# Editing a minibinder against PqqD

The target was pyrroloquinoline quinone biosynthesis protein D (PqqD) from *Paracoccus sanguinis*, and the binder was a helical miniprotein of 72 residues.

Target sequence: MSAALTDDGRATAGRADPSTASPAQAQPPAAGPGMGVTDRPVLPRGVRLHDDRVRGTKVLLGPETALMLDEIGAAIIAEIDGRRDVAEIGAALAGRYGADLDEVLPDIVEFLADMAGRRLVDQA

Starting binder: SDEEMAMRVAKVIARDRYMRLLFLLLNEEFLKVLVRLLAEELGIDEEELERFFRENYDRIMRAYREYRRENQ

Predicted structure:
Amino acid sequence: MSAALTDDGRATAGRADPSTASPAQAQPPAAGPGMGVTDRPVLPRGVRLHDDRVRGTKVLLGPETALMLDEIGAAIIAEIDGRRDVAEIGAALAGRYGADLDEVLPDIVEFLADMAGRRLVDQA
Amino acid sequence: SDEEMAMRVAKVIARDRYMRLLFLLLNEEFLKVLVRLLAEELGIDEEELERFFRENYDRIMRAYREYRRENQ
Repeated sequence: MSAALTDDGRATAGRADPSTASPAQAQPPAAGPGMGVTDRPVLPRGVRLHDDRVRGTKVLLGPETALMLDEIGAAIIAEIDGRRDVAEIGAALAGRYGADLDEVLPDIVEFLADMAGRRLVDQA
Repeated sequence: SDEEMAMRVAKVIARDRYMRLLFLLLNEEFLKVLVRLLAEELGIDEEELERFFRENYDRIMRAYREYRRENQ
């Protein structure tokens, strides 16, 4: 997905011919510091994993956001304890499921970075 | 052939983060989710695909690793 981070401003308000004006640049949501293997993820205050028994789904609920998670997303979120870093969480998941850590860790990092960009996961 | 189908399955898995995670951290629950997603993408009957996946896991894993190595 888009990972480019620009300043929080739009292109400067230069005098541009409307017929040749640069389109407004898309700014992806400003992620805070990225989520890397040595960061310690935490669920921010007001964010929790909710088991919606009526729908049979898991939902990551925040103050102004809700995100439905499949079972693997829920499993990753469930490992977050505010103490372990991403590498340790990845090793625990790989060990639990008999997986190769080097194969799975990049995708775990990408998932957690996505959640951080949605402000559903923070760094401790 | 089984090898051709395994490569088709592996390519679909490799292109999508959630499918990669389901596949690499596979258990019975994740297999059901993964097979449903694969059946939709490939236009194959879900029950037949599940049988293929269970019988050919090693072929699919080898194809997956081969594809990932070549497309790094």

The target's site was a hydrophobic patch, including Ile72, Ile76, Tyr97, Val104 and Phe111, flanked by acids: Asp70 and Glu71 in one stretch, and Glu103, Asp107, Glu110 and Asp114 in another. The binder met it mainly through its second helix and the following loop.

All structures and binding changes described here were computed, and none was checked by experiment. Each step was made on the best design so far and compared with it.

## Step 1: V9M and F30A

For binding, V9M with F30A was predicted to be beneficial. The binder's Phe30, in helix 3, had rested against the target's Glu71, Ile72 and Tyr97; alanine only grazed the first two. The binder resettled, its Tyr18 hydrogen-bonding to target Asp70 and its Leu21 reaching target Ile76. Removing the ring may have allowed this, though Met9, off the interface, could have contributed. Both edits were kept.

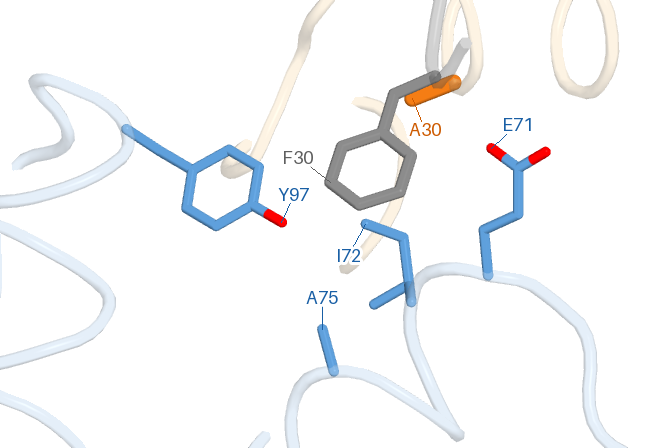
F30A beside Glu71, Ile72, Ala75 and Tyr97, with the old side chain gray, the new one orange and target residues blue. Dashes in these pictures mark polar contacts in a single prediction; the text goes by what most predictions agree on, which may be fewer bonds.

## Step 2: L21I and R69E

L21I and R69E yielded a far looser predicted binder. The binder's Leu21 had lain against target Ile76 and Asp107; isoleucine, in a shifted pose, added Ile72 and Phe111. Binder position 69 had no lasting contact either way. The contacts did not explain the loss, although β-branched residues generally suit helices less well.

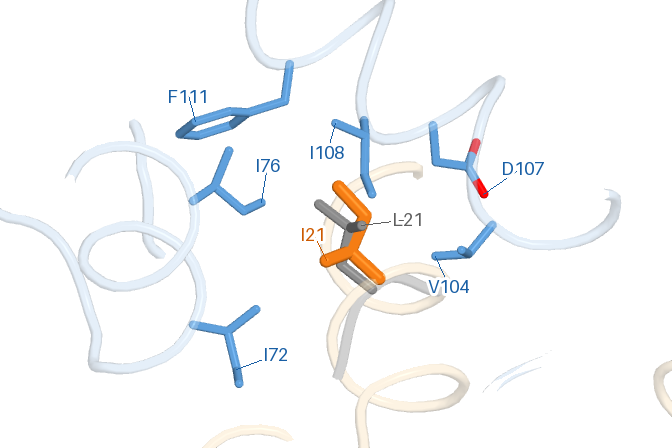
L21I among the target's Ile72, Ile76, Asp107 and Phe111.

## Step 3: N27V and R68N

N27V with R68N impaired modelled binding. In the binder's loop, Val27 settled on target Tyr97, which asparagine had only brushed. Asn68 gave up the arginine's light touch on target Asp107, and the pose moved. Losing a positive charge near that acid may have outweighed the new packing.

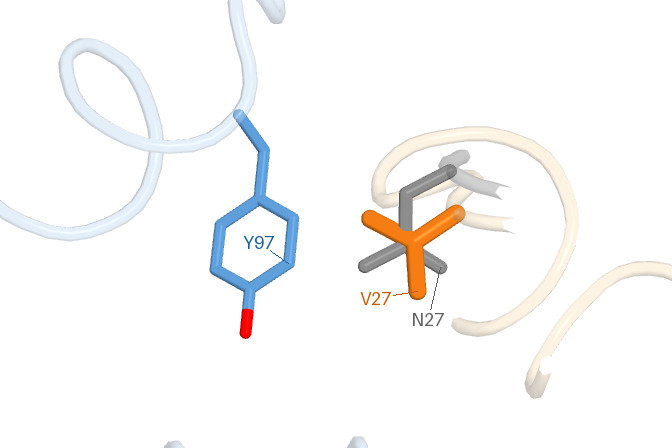
N27V next to the target's Tyr97.

## Step 4: Y18H and L21W

Following Y18H and L21W, the target was expected to be bound far worse. The binder's Tyr18 had hydrogen-bonded to target Asp70, and its Leu21 had sat on Ile76 and Asp107. The variant could not be placed reliably, so its contacts were unknown; tryptophan may have been too bulky there.

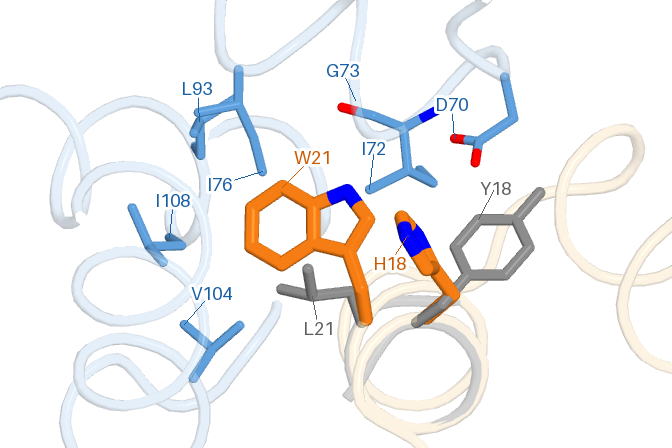
L21W and Y18H laid onto the earlier pose, near the target's Asp70, Ile72, Ile76 and Val104.

## Step 5: L26Y and R69Q

L26Y with R69Q was computed to be detrimental to binding. Tyrosine at binder loop position 26 skimmed target Tyr97 just as leucine had, and Gln69 found no stable partner. The pose changed, but these contacts offered no clear cause.

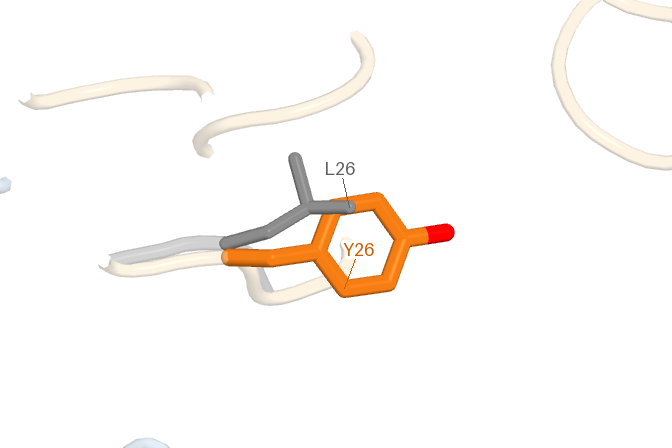
L26Y, with the old binder laid onto the new pose and no target residue close enough to draw.

## Step 6: L21V and R69W

Applied together, L21V and R69W gave a far weaker binder in the prediction. No dependable pose emerged. Valine might have fallen short of target Ile76, which the binder's Leu21 had reached, but a tryptophan replacing the unengaged Arg69 could also have mattered.

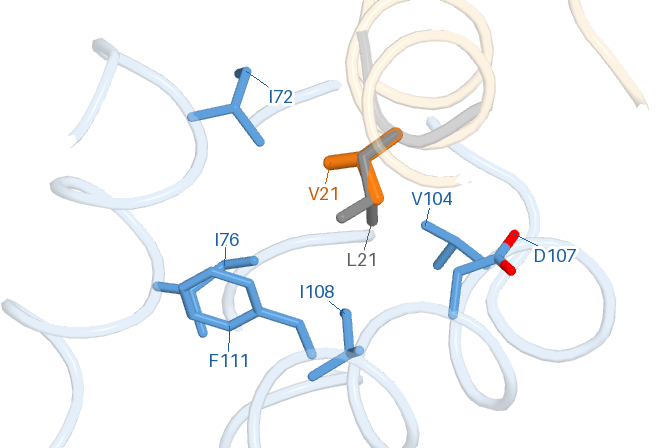
L21V laid onto the earlier pose, among the target's Ile72, Ile76, Asp107 and Phe111.

## Step 7: Y18Q and A39S

Y18Q with A39S greatly improved predicted binding. The binder's Gln18 kept the hydrogen bond to target Asp70 without the ring's packing against it, and the pose adjusted. A flexible, neutral amide plausibly suited that carboxylate better. Binder position 39 had no persistent contact before or after, but an indirect effect could not be excluded. Both edits were carried forward.

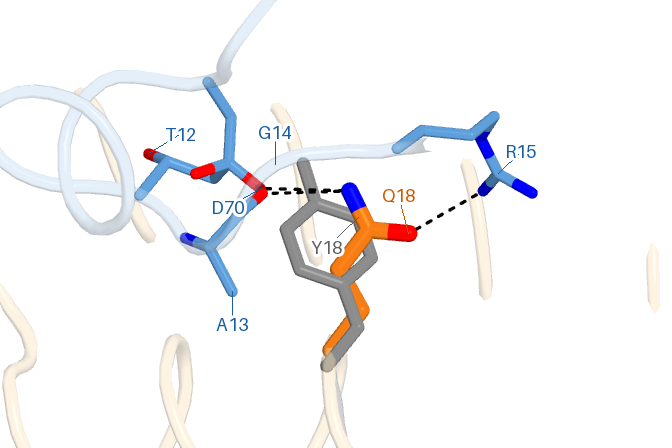
Y18Q near the target's Thr12, Arg15 and Asp70, with the old binder laid onto the new pose.

## Step 8: L21V and N27S

After L21V and N27S, the target was predicted to be held far less well. The binder's Leu21 had by now covered target Ile76, Asp107 and Phe111; valine kept Asp107 but traded the others for Ile72. Ser27 lost faint contacts with target Leu5 and Thr6, and the binder's Arg17 stopped packing against Asp114. As in step 6, valine's shorter reach was a plausible but unisolated cause.

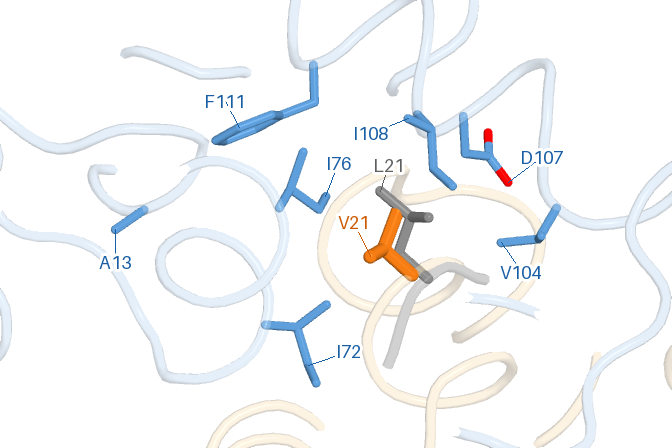
L21V with the target's Ile72, Ile76, Asp107 and Phe111.

## Step 9: L25F and A30Y

For modelled binding, L25F with A30Y was detrimental. The binder's Phe25 kept leucine's contacts with target Ile72, Tyr97 and Val104 and added Leu93, Ala99 and Ile108. Where the binder's Ala30 had met only Ile72, tyrosine also reached Glu71 and Tyr97, hydrogen-bonding to Tyr97 and the Ile72 backbone. These gains did not explain the result; perhaps the rings pushed the binder into a poorer seat.

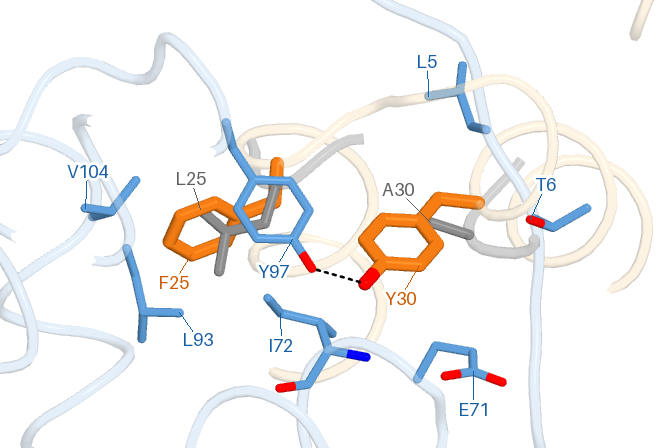
L25F and A30Y beside the target's Glu71, Ile72, Leu93, Tyr97 and Val104.

## Step 10: L24W and N27I

L24W and N27I produced a much looser computed binder. The binder's Trp24 lay on target Glu103 and Val104 as leucine had, while Ile27 leaned on Tyr97 and left Leu5 and Thr6. The pose moved, and the binder's Arg65 lost its salt bridge to Glu103, possibly displaced by the indole.

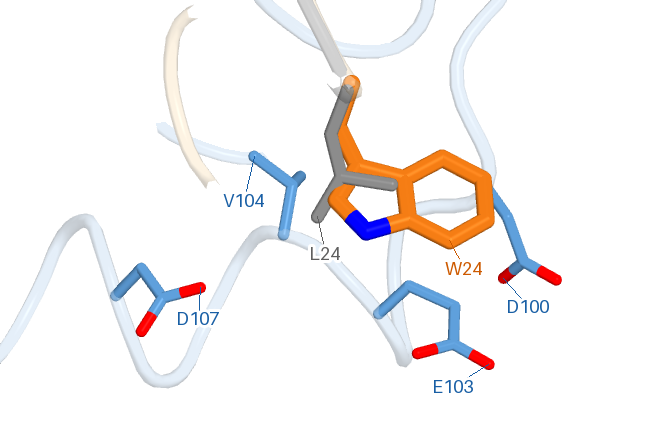
L24W near the target's Asp100, Glu103, Val104 and Asp107.

## Step 11: Q18D and R54D

Q18D with R54D hardly moved predicted binding. The binder's Asp18 exchanged the hydrogen bond to target Asp70 for a close approach of like charges, while position 54 stayed off the interface. The contacts did not show why this was tolerated, though the pose shifted. Neither edit was kept.

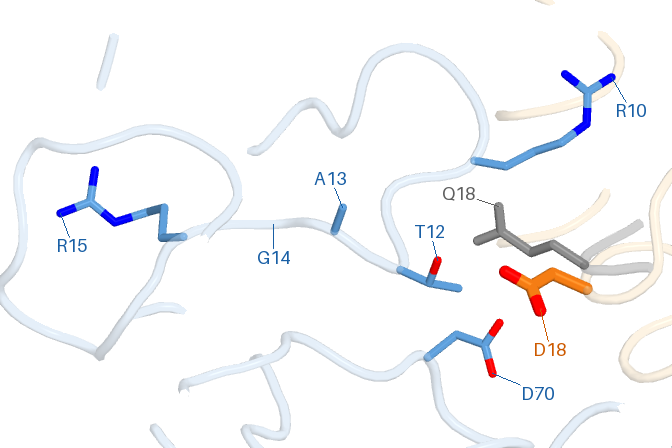
Q18D near the target's Arg10, Arg15 and Asp70.

## Step 12: Q18E and V33F

Following Q18E and V33F, the target was expected to be bound less well. The binder's Glu18 lost the hydrogen bond and put negative charge beside target Asp70, and Phe33, unlike valine, pressed on that same acid. Since aspartate had been tolerated, repulsion alone seemed insufficient; glutamate's length or a ring covering the carboxylate may have mattered.

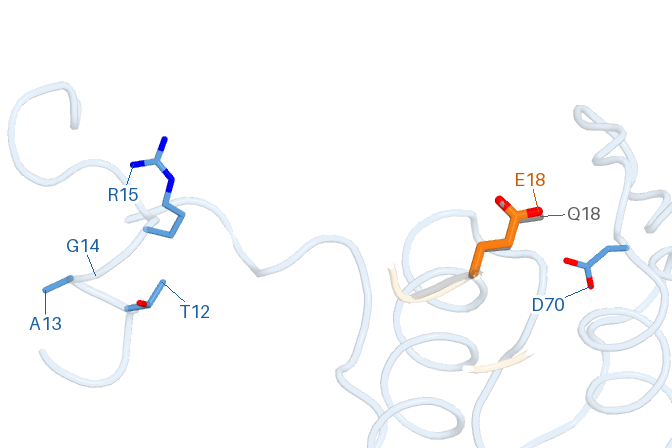
Q18E near the target's Thr12, Arg15 and Asp70.

## Step 13: L22Y and V33H

L22Y with V33H was predicted to be strongly detrimental. The binder's Tyr22 retained leucine's packing on target Asp70 and Ile72 and added a hydrogen bond to Asp70; position 33 remained unengaged. However, the binder shifted, its Arg17 losing packing on Asp114 and its Ala30 on Ile72. Those losses may have outweighed the new bond.

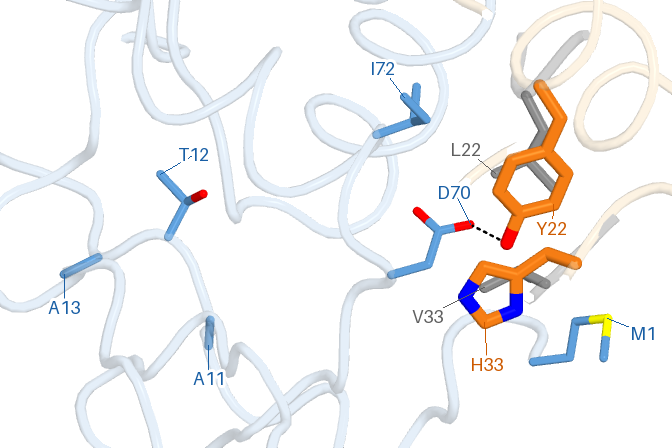
L22Y and V33H with the target's Met1, Thr12, Asp70 and Ile72.

## Step 14: R20K and R68F

R20K and R68F yielded a looser modelled binder. The binder's Arg20 had formed salt bridges with target Asp107 and Glu110, whereas lysine held only Asp107, presumably because its amine spans less than a guanidinium group. Phe68 also lost a glancing contact with Asp107, so either edit could have contributed.

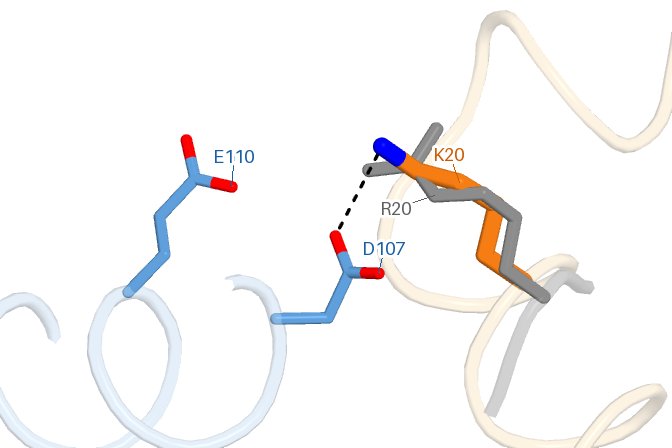
R20K facing the target's Asp107 and Glu110.

## Step 15: E29K and A30F

E29K with A30F severely impaired computed binding. The binder's Lys29 added a salt bridge to its contact with target Glu71 but came near target Lys58. The restored Phe30 covered Glu71 as well as Ile72. Binder Leu21, Leu25 and Val33 gained contacts in the altered pose, yet Arg17 lost its packing on Asp114, and Arg20 its packing on Asp107 and its bridge to Glu110. Bulk at position 30 may have levered these arginines away.

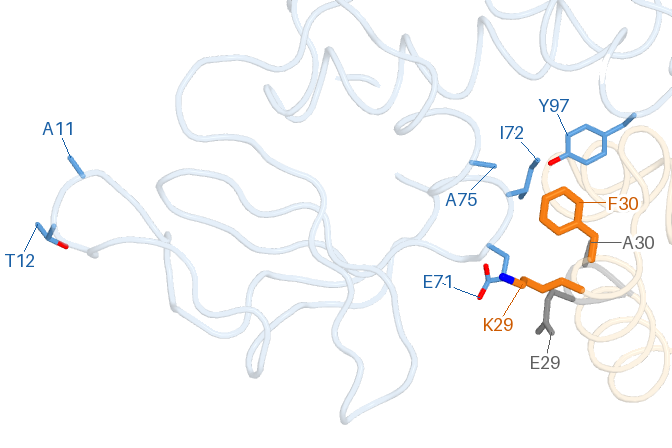
A30F and E29K beside the target's Glu71, Ile72, Ala75 and Tyr97.

## Step 16: R20M and R54Q

After R20M and R54Q, the target was predicted to be bound far more weakly. The complex could not be modelled with confidence. Uncharged methionine could not replace the salt bridges from the binder's Arg20 to target Asp107 and Glu110, a likelier cause than losing the unengaged Arg54.

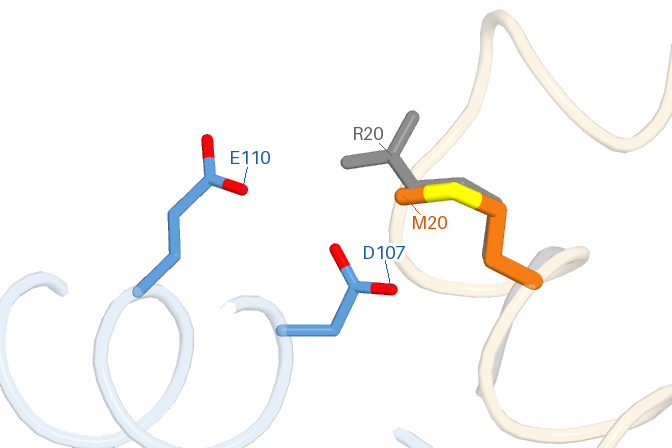
R20M laid onto the earlier pose, by the target's Asp107 and Glu110.

## The resulting design

The best design came from step 7 and carried V9M, Y18Q, F30A and A39S. It was predicted to bind far better than the start, with a confidently modelled interface.

Final binder: SDEEMAMRMAKVIARDRQMRLLFLLLNEEALKVLVRLLSEELGIDEEELERFFRENYDRIMRAYREYRRENQ

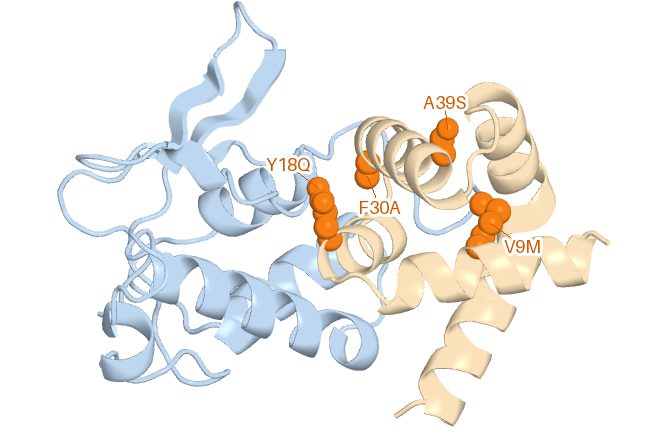
The whole final complex, with the target pale blue, the binder pale orange and side chains that differ from the start as orange spheres.

## What this target wanted

Because edits came in pairs, preferences at single positions remained inferences. The predictions favored binder arginines along the target's acidic helix: Arg17 at Asp114, Arg20 across Asp107 and Glu110, and Arg65 at Glu103. Over the hydrophobic patch they favored binder leucines: Leu21 on Ile76 and Phe111, Leu22 on Ile72, Leu24 on Val104, and Leu25 on Ile72, Tyr97 and Val104. At the edge, they favored a neutral hydrogen-bond donor, Gln18, for target Asp70, and a small residue, Ala30, against target Ile72.

They disfavored designs that replaced the binder's Leu21 or Arg20, put β-branched residues at position 27, or placed aromatic rings at 22, 24, 25 or 30. Extra local contacts were a poor guide to predicted affinity, especially when they came at the expense of the arginines' hold on the target's acids.